A lone histidine sits among the threonines and charged side chains of an exposed β-sheet, and this face of an SRPBCC family protein from Alphaproteobacteria is the site for a 65-residue minibinder. All structures and outcomes here are computed rather than measured, with each effect judged by comparing predicted interfaces.

The target sequence is: MSVQISVTEYIDAPAARVFDTAASIDARTLIQKHGPLPAILDVDGHDAPWSTIGEVRRHKLSDKSSVREELIGFTPEKTFAYRLTEFTGLFAPLVAEARADWHFTQRASGRTRIDWTYVFTPAGALAEPFLWFIVKLFWPGYLKSALARVKEKAEQDEAPSSAARQENDI

The starting binder is: QPPYYQTGEEYERYLRRGLEEAERNPEAAAALVGGAEGEDADSELRYQIYLRYINEVNERYLRQQ

Folding the sequences together gives this model.
């Protein structure tokens, strides 16, 4: 029935910083082209950091498609989640809706683990195997590349004066 | 209307129950974490409990339709 995929990343920063970074990062920076999967080129609607359940964004993608994104869960430092609906373009016949969750676990080492999960509802039984193939083949890299950008930003901002000194010392 | 997640106190209670269940049934917990150990196993367990919670919220909504 559903197609699920998840990825994991470890970031050398506290959960508070990592969560704030992920929840506020510009979607156009976060989601870039990966294989056949499109970049986010424009965001219409709420463009401030996620904070209030029910906030809606609309993304315009590099393949001329669009999607509606609604915040459906938000627990600072722990999780946030959103639902994707109203797909256009090539995904419209494949996907009825999707939901995604970011889950943050503070580790004793001072690092943060992110688990990012997508669950896709196929548009119908005929769409399911095509959606499964696309998601299983391309979605992991798409998400991992986005998480790398979150990691870079969160670790760069952890200690601004220390970060500048570190670059100069090396 | 699709469900919004009730996080915070409701989720924390659900998480606590899930962790207690894992302590009472370590073989089932080990299956969930897929061979992870130590800190990685704890992180994986908490994540799996979260996914279970989210799936239950969505299933409850679908049954009410």
């Amino acid at each position: 029935m559903s197609v699920q995929i998840s990825v994991t990343e470890y970031i050398d920063a506290p959960a508070a910083r990592v969560f704030d970074t992920a929840a506020s990062i510009d979607a156009r920076t976060l989601i870039q082209k990966h294989g056949p999967l499109p970049a986010i080129l424009d965001v219409d609607g709420h463009d401030a950091p996620w904070s209030t359940i029910g906030e809606v964004r609309r993304h315009k993608l590099s393949d001329k498609s669009s999607v509606r994104e609604e915040l459906i869960g938000f627990t600072p430092e722990k999780t946030f989640a959103y639902r994707l609906t109203e797909f256009t373009g090539l995904f419209a016949p494949l996907v009825a809706e999707a939901r995604a969750d970011w889950h943050f676990t503070q580790r004793a080492s001072g690092r943060t683990r992110i688990d990012w999960t997508y669950v896709f509802t196929p548009a119908g039984a005929l769409a399911e195997p095509f959606l499964w193939f696309i998601v299983k083949l391309f979605w992991p890299g798409y998400l991992k590349s986005a998480l790398a950008r979150v990691k870079e930003k969160a670790e760069q901002d952890e200690a601004p004066s220390s970060a500048a000194r570190q670059e100069n010392d090396i | 209307q699709p469900p919004y997640y009730q996080t915070g106190e409701e989720y924390e209670r659900y998480l606590r129950r899930g962790l207690e269940e894992a302590e009472r049934n370590p073989e089932a917990a080990a299956a969930l974490v897929g061979g992870a150990e130590g800190e990685d196993a704890d992180s994986e367990l908490r994540y799996q409990i979260y996914l279970r919670y989210i799936n239950e919220v969505n299933e409850r909504y679908l049954r009410q339709q």

The binder lays its third helix across the sheet, from target R107 past H103 to R99, while its N-terminal loop runs beside the strand carrying target I72. Each variant is made from the template, meaning the best design so far, and compared with it.

The first variant, Y4V, scores below the starting template. Binder Y4, in the N-terminal loop, lies against target I53, E70 and I72 and hydrogen-bonds to E70. Valine keeps only the contact with I53, probably because it is too short to span this patch.

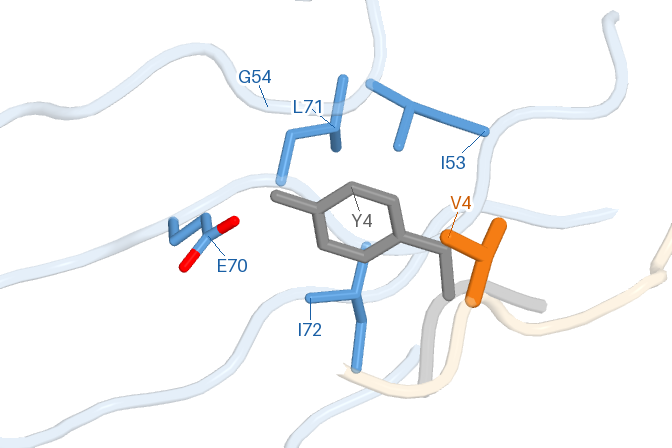
Y4V with target I53, G54, E70, L71 and I72, showing the old side chain in gray, the new one in orange and target residues in blue. These views use one predicted model apiece and draw its polar contacts as dashes; the text goes by what most predictions agree on, which may be fewer bonds.

With D40L and N55D together, the modelled interface deteriorates sharply. Both lie on helix 3, where binder D40 forms a salt bridge with target R107 and binder N55 hydrogen-bonds to target R99. Leucine cannot make that salt bridge, but the variant has no reliable placement on the target, and the two effects cannot be separated.

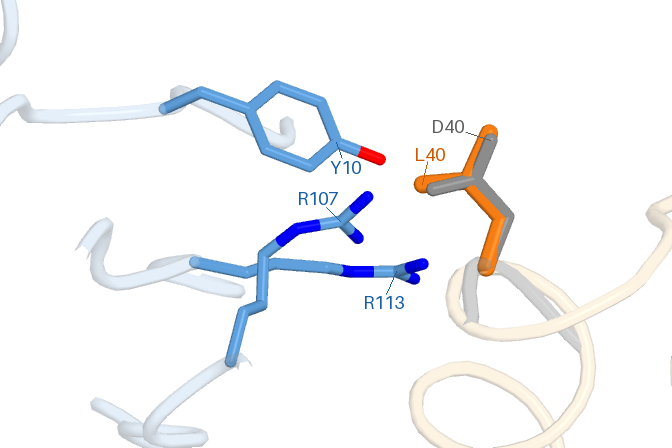
D40L, overlaid on the template's pose, with target Y10, R107 and R113.

E39M underperforms badly in silico. Binder E39, on helix 3, rests against target R107 and A108, pairs with the arginine's charge and hydrogen-bonds to the backbone of A108 and S109. Methionine has comparable length but no carboxylate, which suggests that the polar interactions matter, although its own contacts cannot be assigned.

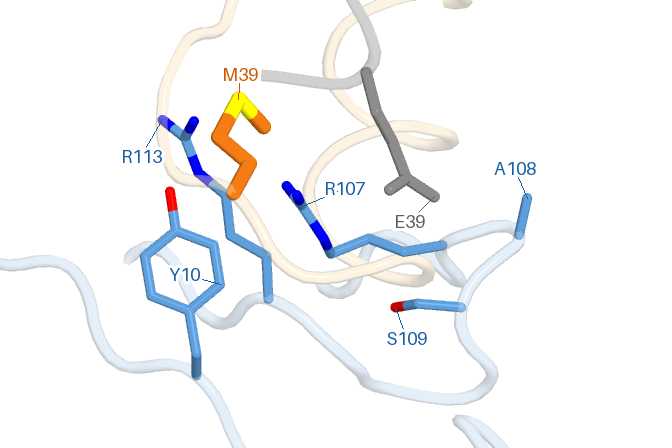
E39M, superimposed on the template's pose, near target Y10, R107, A108, S109 and R113.

D40Y also scores far below the template. A bulky, neutral ring replaces the aspartate that pairs with target R107, and the binder's position becomes uncertain. Position 40 is thus sensitive in its own right, perhaps to lost charge, added bulk or both.

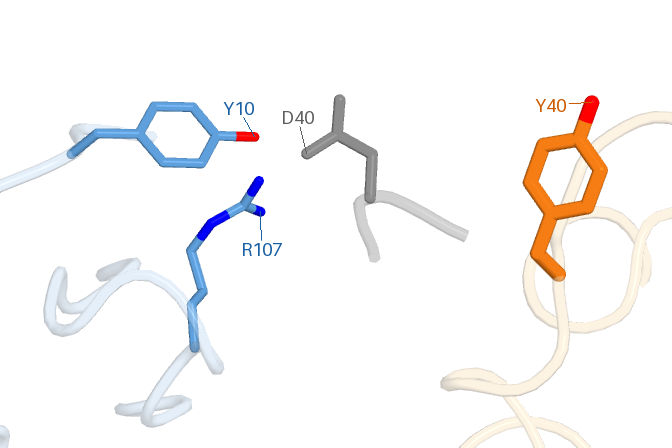
D40Y beside target Y10 and R107, with the variant laid onto the template's pose.

The modelled interface deteriorates severely with E39F. No dependable docking emerges, but phenylalanine can offer neither a countercharge to target R107 nor a good hydrogen-bond acceptor to the adjoining backbone. A larger hydrophobic surface apparently does not compensate.

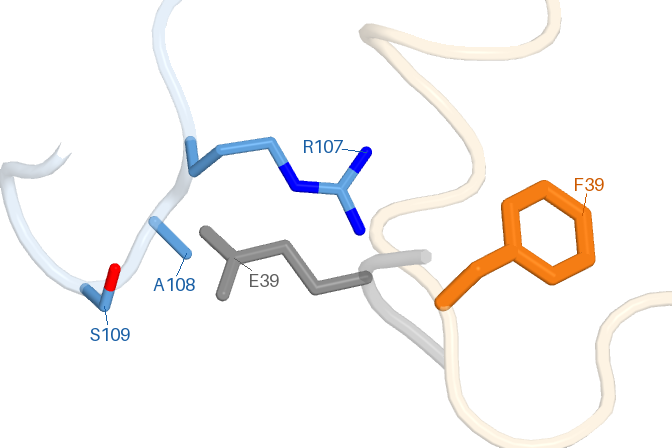
E39F with target R107, A108 and S109.

Reversing the charge with E39K likewise scores far below the template. Lysine would bring a positive charge toward target R107, though the complex is too uncertain to show any repulsion. Methionine, phenylalanine and lysine all remove the carboxylate, and that is the simplest reading of their shared result.

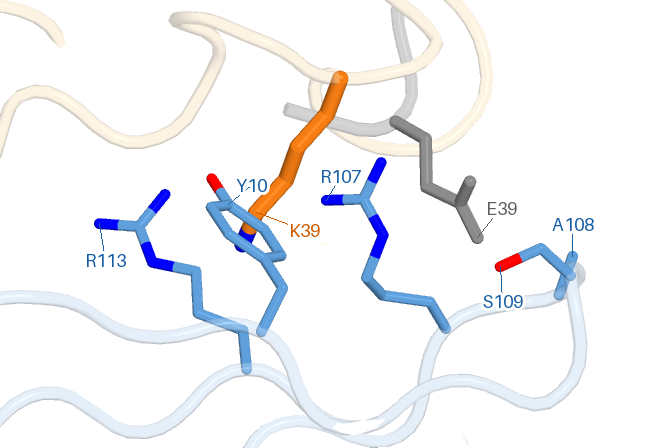
E39K, overlaid on the template's pose, among target Y10, R107, A108, S109 and R113.

E44D underperforms the template in silico. Binder E44, on helix 3, forms a salt bridge with target R113 while lying near the like-charged target D115. Aspartate keeps the charge but is a methylene shorter, so reach may matter here; there is no trustworthy pose to confirm it.

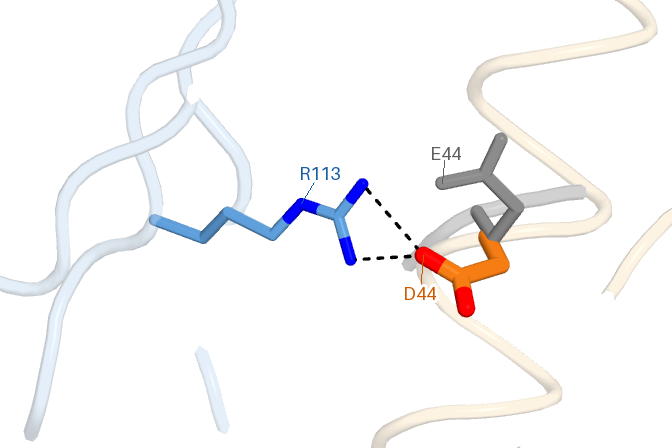
E44D and target R113.

Combining Y50L with L51Q makes the modelled interface deteriorate greatly. In the middle of helix 3, binder Y50 covers target T79, D101 and H103 and hydrogen-bonds to D101, while binder L51 leans on target T117. The variant cannot be placed with confidence. Losing the ring, making its neighbour polar, or both could be responsible.

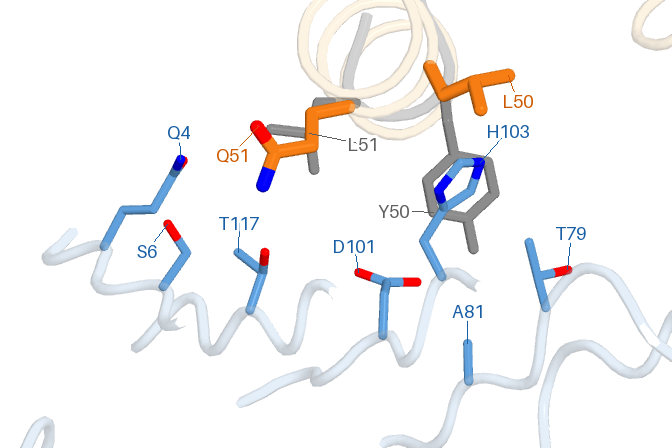
Y50L and L51Q, laid onto the template's pose, with target Q4, S6, T79, A81, D101, H103 and T117.

The pair E44W and Y50Q scores below the template. Tryptophan removes the charge that meets target R113, and glutamine, though able to hydrogen-bond, lacks the flat ring that lies over target T79, D101 and H103. The new contacts are unresolved, and neither substitution can be blamed alone.

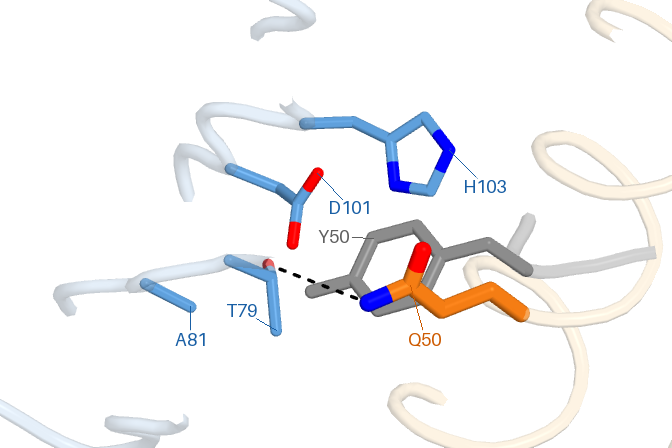
Y50Q with target T79, A81, D101 and H103.

With G8M and S43T, the modelled interface improves, and this variant becomes the template. On helix 1, binder G8 only grazes target T75, whereas methionine settles against it. On helix 3, threonine keeps the serine's contact with target T105, adds one with R113 and hydrogen-bonds to R107. Fuller packing at either position could explain the gain, which comes even though binder Y4 no longer rests on target E70.

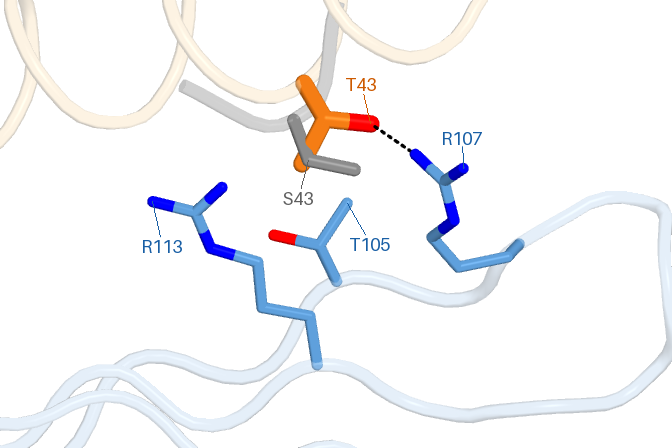
S43T with target T105, R107 and R113.

Q6K with L62Y scores far below the new template. Binder Q6, in the N-terminal loop, makes a main-chain hydrogen bond with the backbone of target I72, and binder L62, late in helix 3, just brushes target E97 and T121. Neither interaction obviously depends on the original side chain, and the variant's placement is unreliable, so the contacts do not explain the loss.

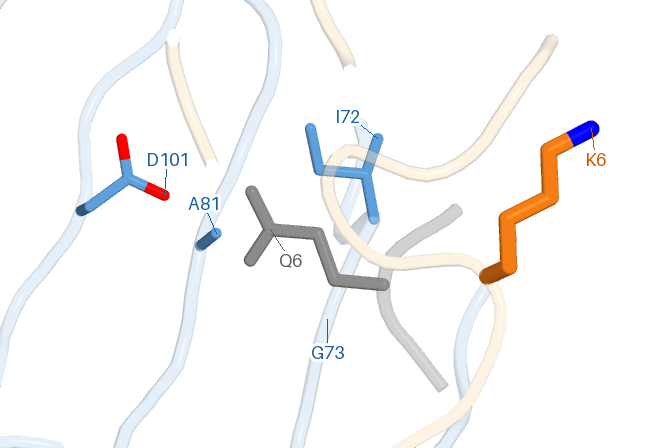
Q6K, superimposed on the template's pose, with target I72, G73, A81 and D101.

Y47G plus L51T underperforms by a wide margin in silico. Binder Y47, on helix 3, lies against target H103 and D115 and hydrogen-bonds to S6 and T117, the latter also touched by binder L51. Glycine removes the side chain and tends to destabilize helices, while threonine is smaller and more polar than leucine. Together they plausibly hollow out the centre of the interface, and no clear docking remains.

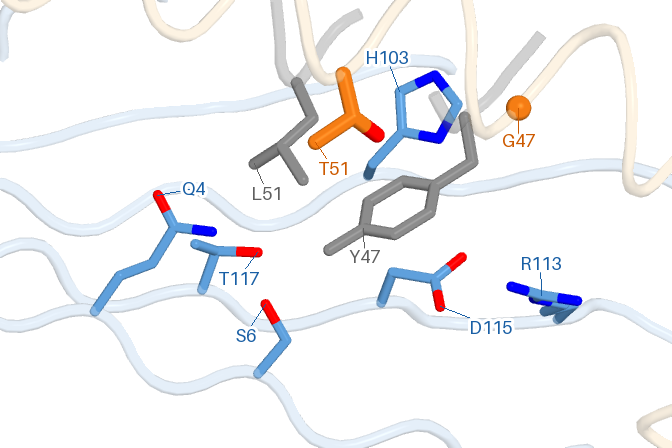
Y47G and L51T, overlaid on the template's pose, with target Q4, S6, H103, R113, D115 and T117.

When T43E and Y61Q come together, the modelled interface deteriorates markedly. Binder T43 fits among target T105, R107 and R113, while binder Y61, toward the other end of helix 3, contacts target R83 and E97 and hydrogen-bonds to E97. Glutamate might seem suited to the arginines, but it could crowd the binder acids already there. With the pose uncertain, losing the ring at position 61 is an equally possible cause.

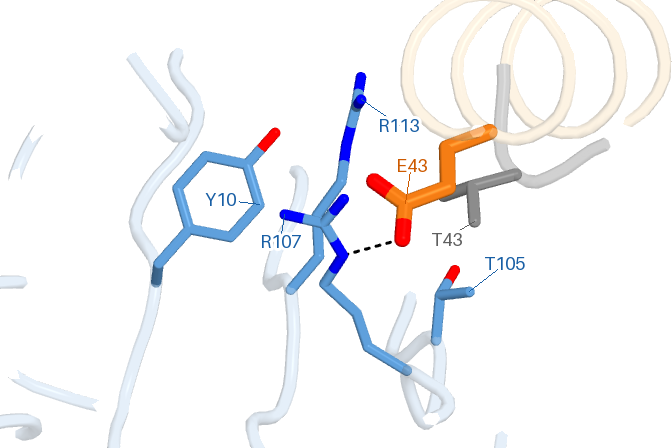
T43E among target Y10, T105, R107 and R113.

The variant carrying Y4L and D40L scores far below the template. In this template binder Y4 rests on target I72, and binder D40 still pairs with target R107. Neither leucine can be located reliably. The result fits the earlier losses on replacing D40, although position 4 may contribute too.

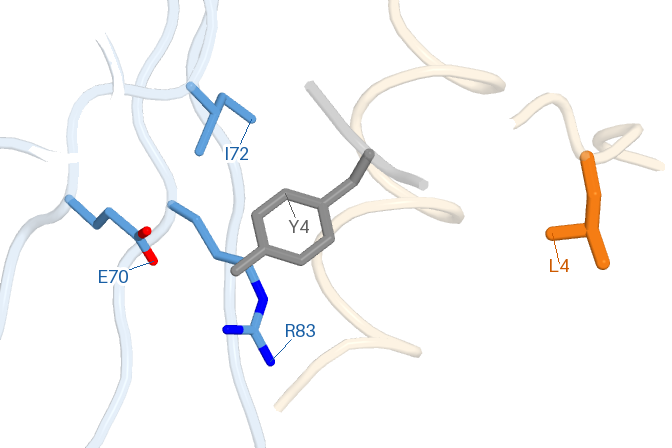
Y4L, laid onto the template's pose, beside target E70, I72 and R83.

M8R with Y47F strongly outperforms the template in silico, and both substitutions are carried forward. Arginine lies against target T75 as methionine does. Phenylalanine keeps the ring contacts with target H103 and D115 but gives up the hydrogen bonds to S6 and T117, so the hydroxyl appears dispensable here. Target D101 also loses its hydrogen bond from binder Y50 and its packing with binder I54. These contacts do not account for so large a gain, and neither substitution can take sole credit.

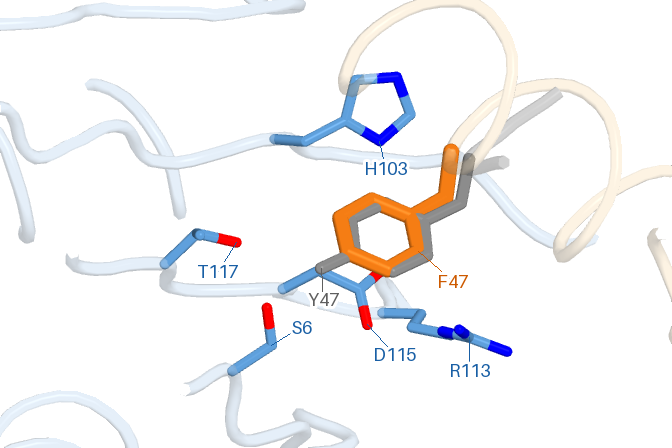
Y47F with target S6, H103, R113, D115 and T117.

Q6L scores above that template and is kept. Leucine preserves the main-chain hydrogen bond to target I72, while shedding the contact with G73 and the hydrogen bond to T79 that glutamine makes in this background. Binder Y50 now hydrogen-bonds to target T79, and binder Y11 gains packing and a hydrogen bond with target H103, though binder E39 loses a backbone hydrogen bond with target R107. The benefit may be indirect, with removal of the glutamine letting the tyrosines settle onto the sheet.

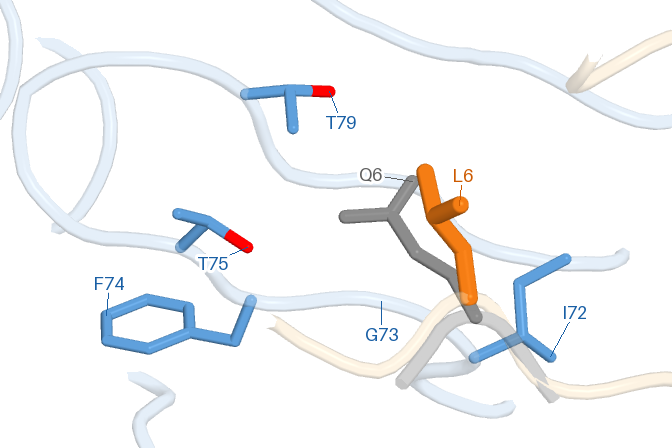
Q6L alongside target I72, G73, F74, T75 and T79.

With F47K, the modelled interface deteriorates steeply. Lysine leaves target H103, forms a salt bridge with D115 and hydrogen-bonds to S6 and T8, but it also approaches the positive charge of R113. The binder shifts: its Y4 and D40 gain contacts with target I72 and Y10, respectively, while its Y5 loses a hydrogen bond to target E70, its L6 loses the backbone bond to target I72, and its R8 leaves target T75. The new polar contacts seem a poor exchange for a ring that keeps the binder in register.

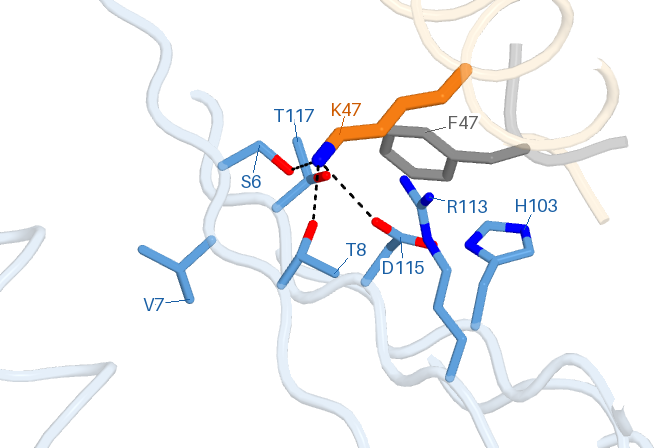
F47K with target S6, V7, T8, H103, R113, D115 and T117.

E44D combined with Y50R underperforms heavily in silico. Binder E44 pairs with target R113, and binder Y50 lies over target T79, D101 and H103, hydrogen-bonding in this template to both T79 and D101. Arginine could in principle pair with D101, but no credible pose shows it doing so. Since E44D is unfavourable alone in the starting design, the loss cannot be assigned wholly to Y50R.

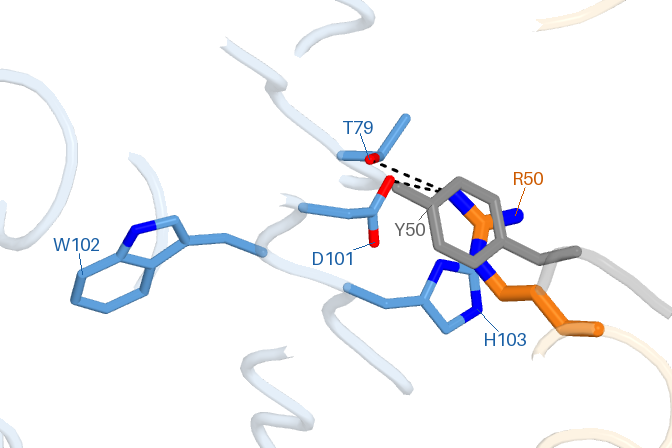
Y50R with target T79, D101, W102 and H103.

The best design overall carries Q6L, G8R, S43T and Y47F relative to the start. It scores far above the starting binder, and its interface is predicted with confidence.

Its sequence is: QPPYYLTREEYERYLRRGLEEAERNPEAAAALVGGAEGEDADTELRFQIYLRYINEVNERYLRQQ

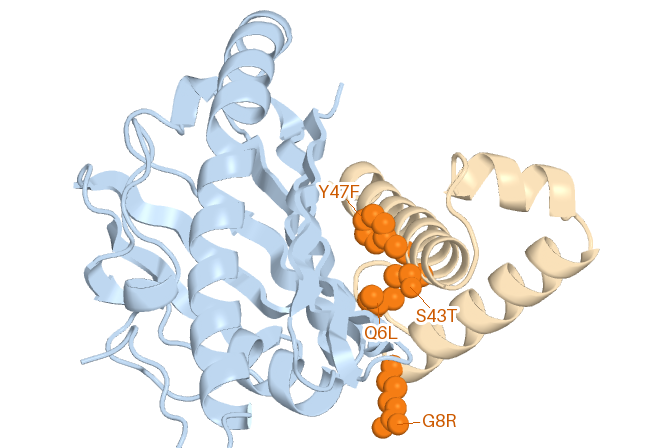
The whole final complex, with the target in pale blue, the binder in pale orange and side chains that differ from the start as orange spheres.

Against this target, the predictions favor a helix that presents acids to target R107 and R113: glutamate at binder position 39, aspartate at 40 and glutamate at 44, with a compact threonine at 43. Around target H103 they favor aromatic rings, phenylalanine at binder position 47 and tyrosine at 50, supported by binder Y11. Further along, binder L51, N55 and Y61 meet target T117, R99 and E97, respectively, although these positions, like 8, 43 and 50, are only varied in pairs. Near the N-terminus, the preferred binder has tyrosine at 4, leucine at 6 with its backbone bonded to target I72, and arginine at 8 against target T75.

The predictions argue against hydrophobic or positive replacements for the acids, a shorter acid at 44, and trading the central rings for small or charged side chains, even where a new salt bridge looks within reach.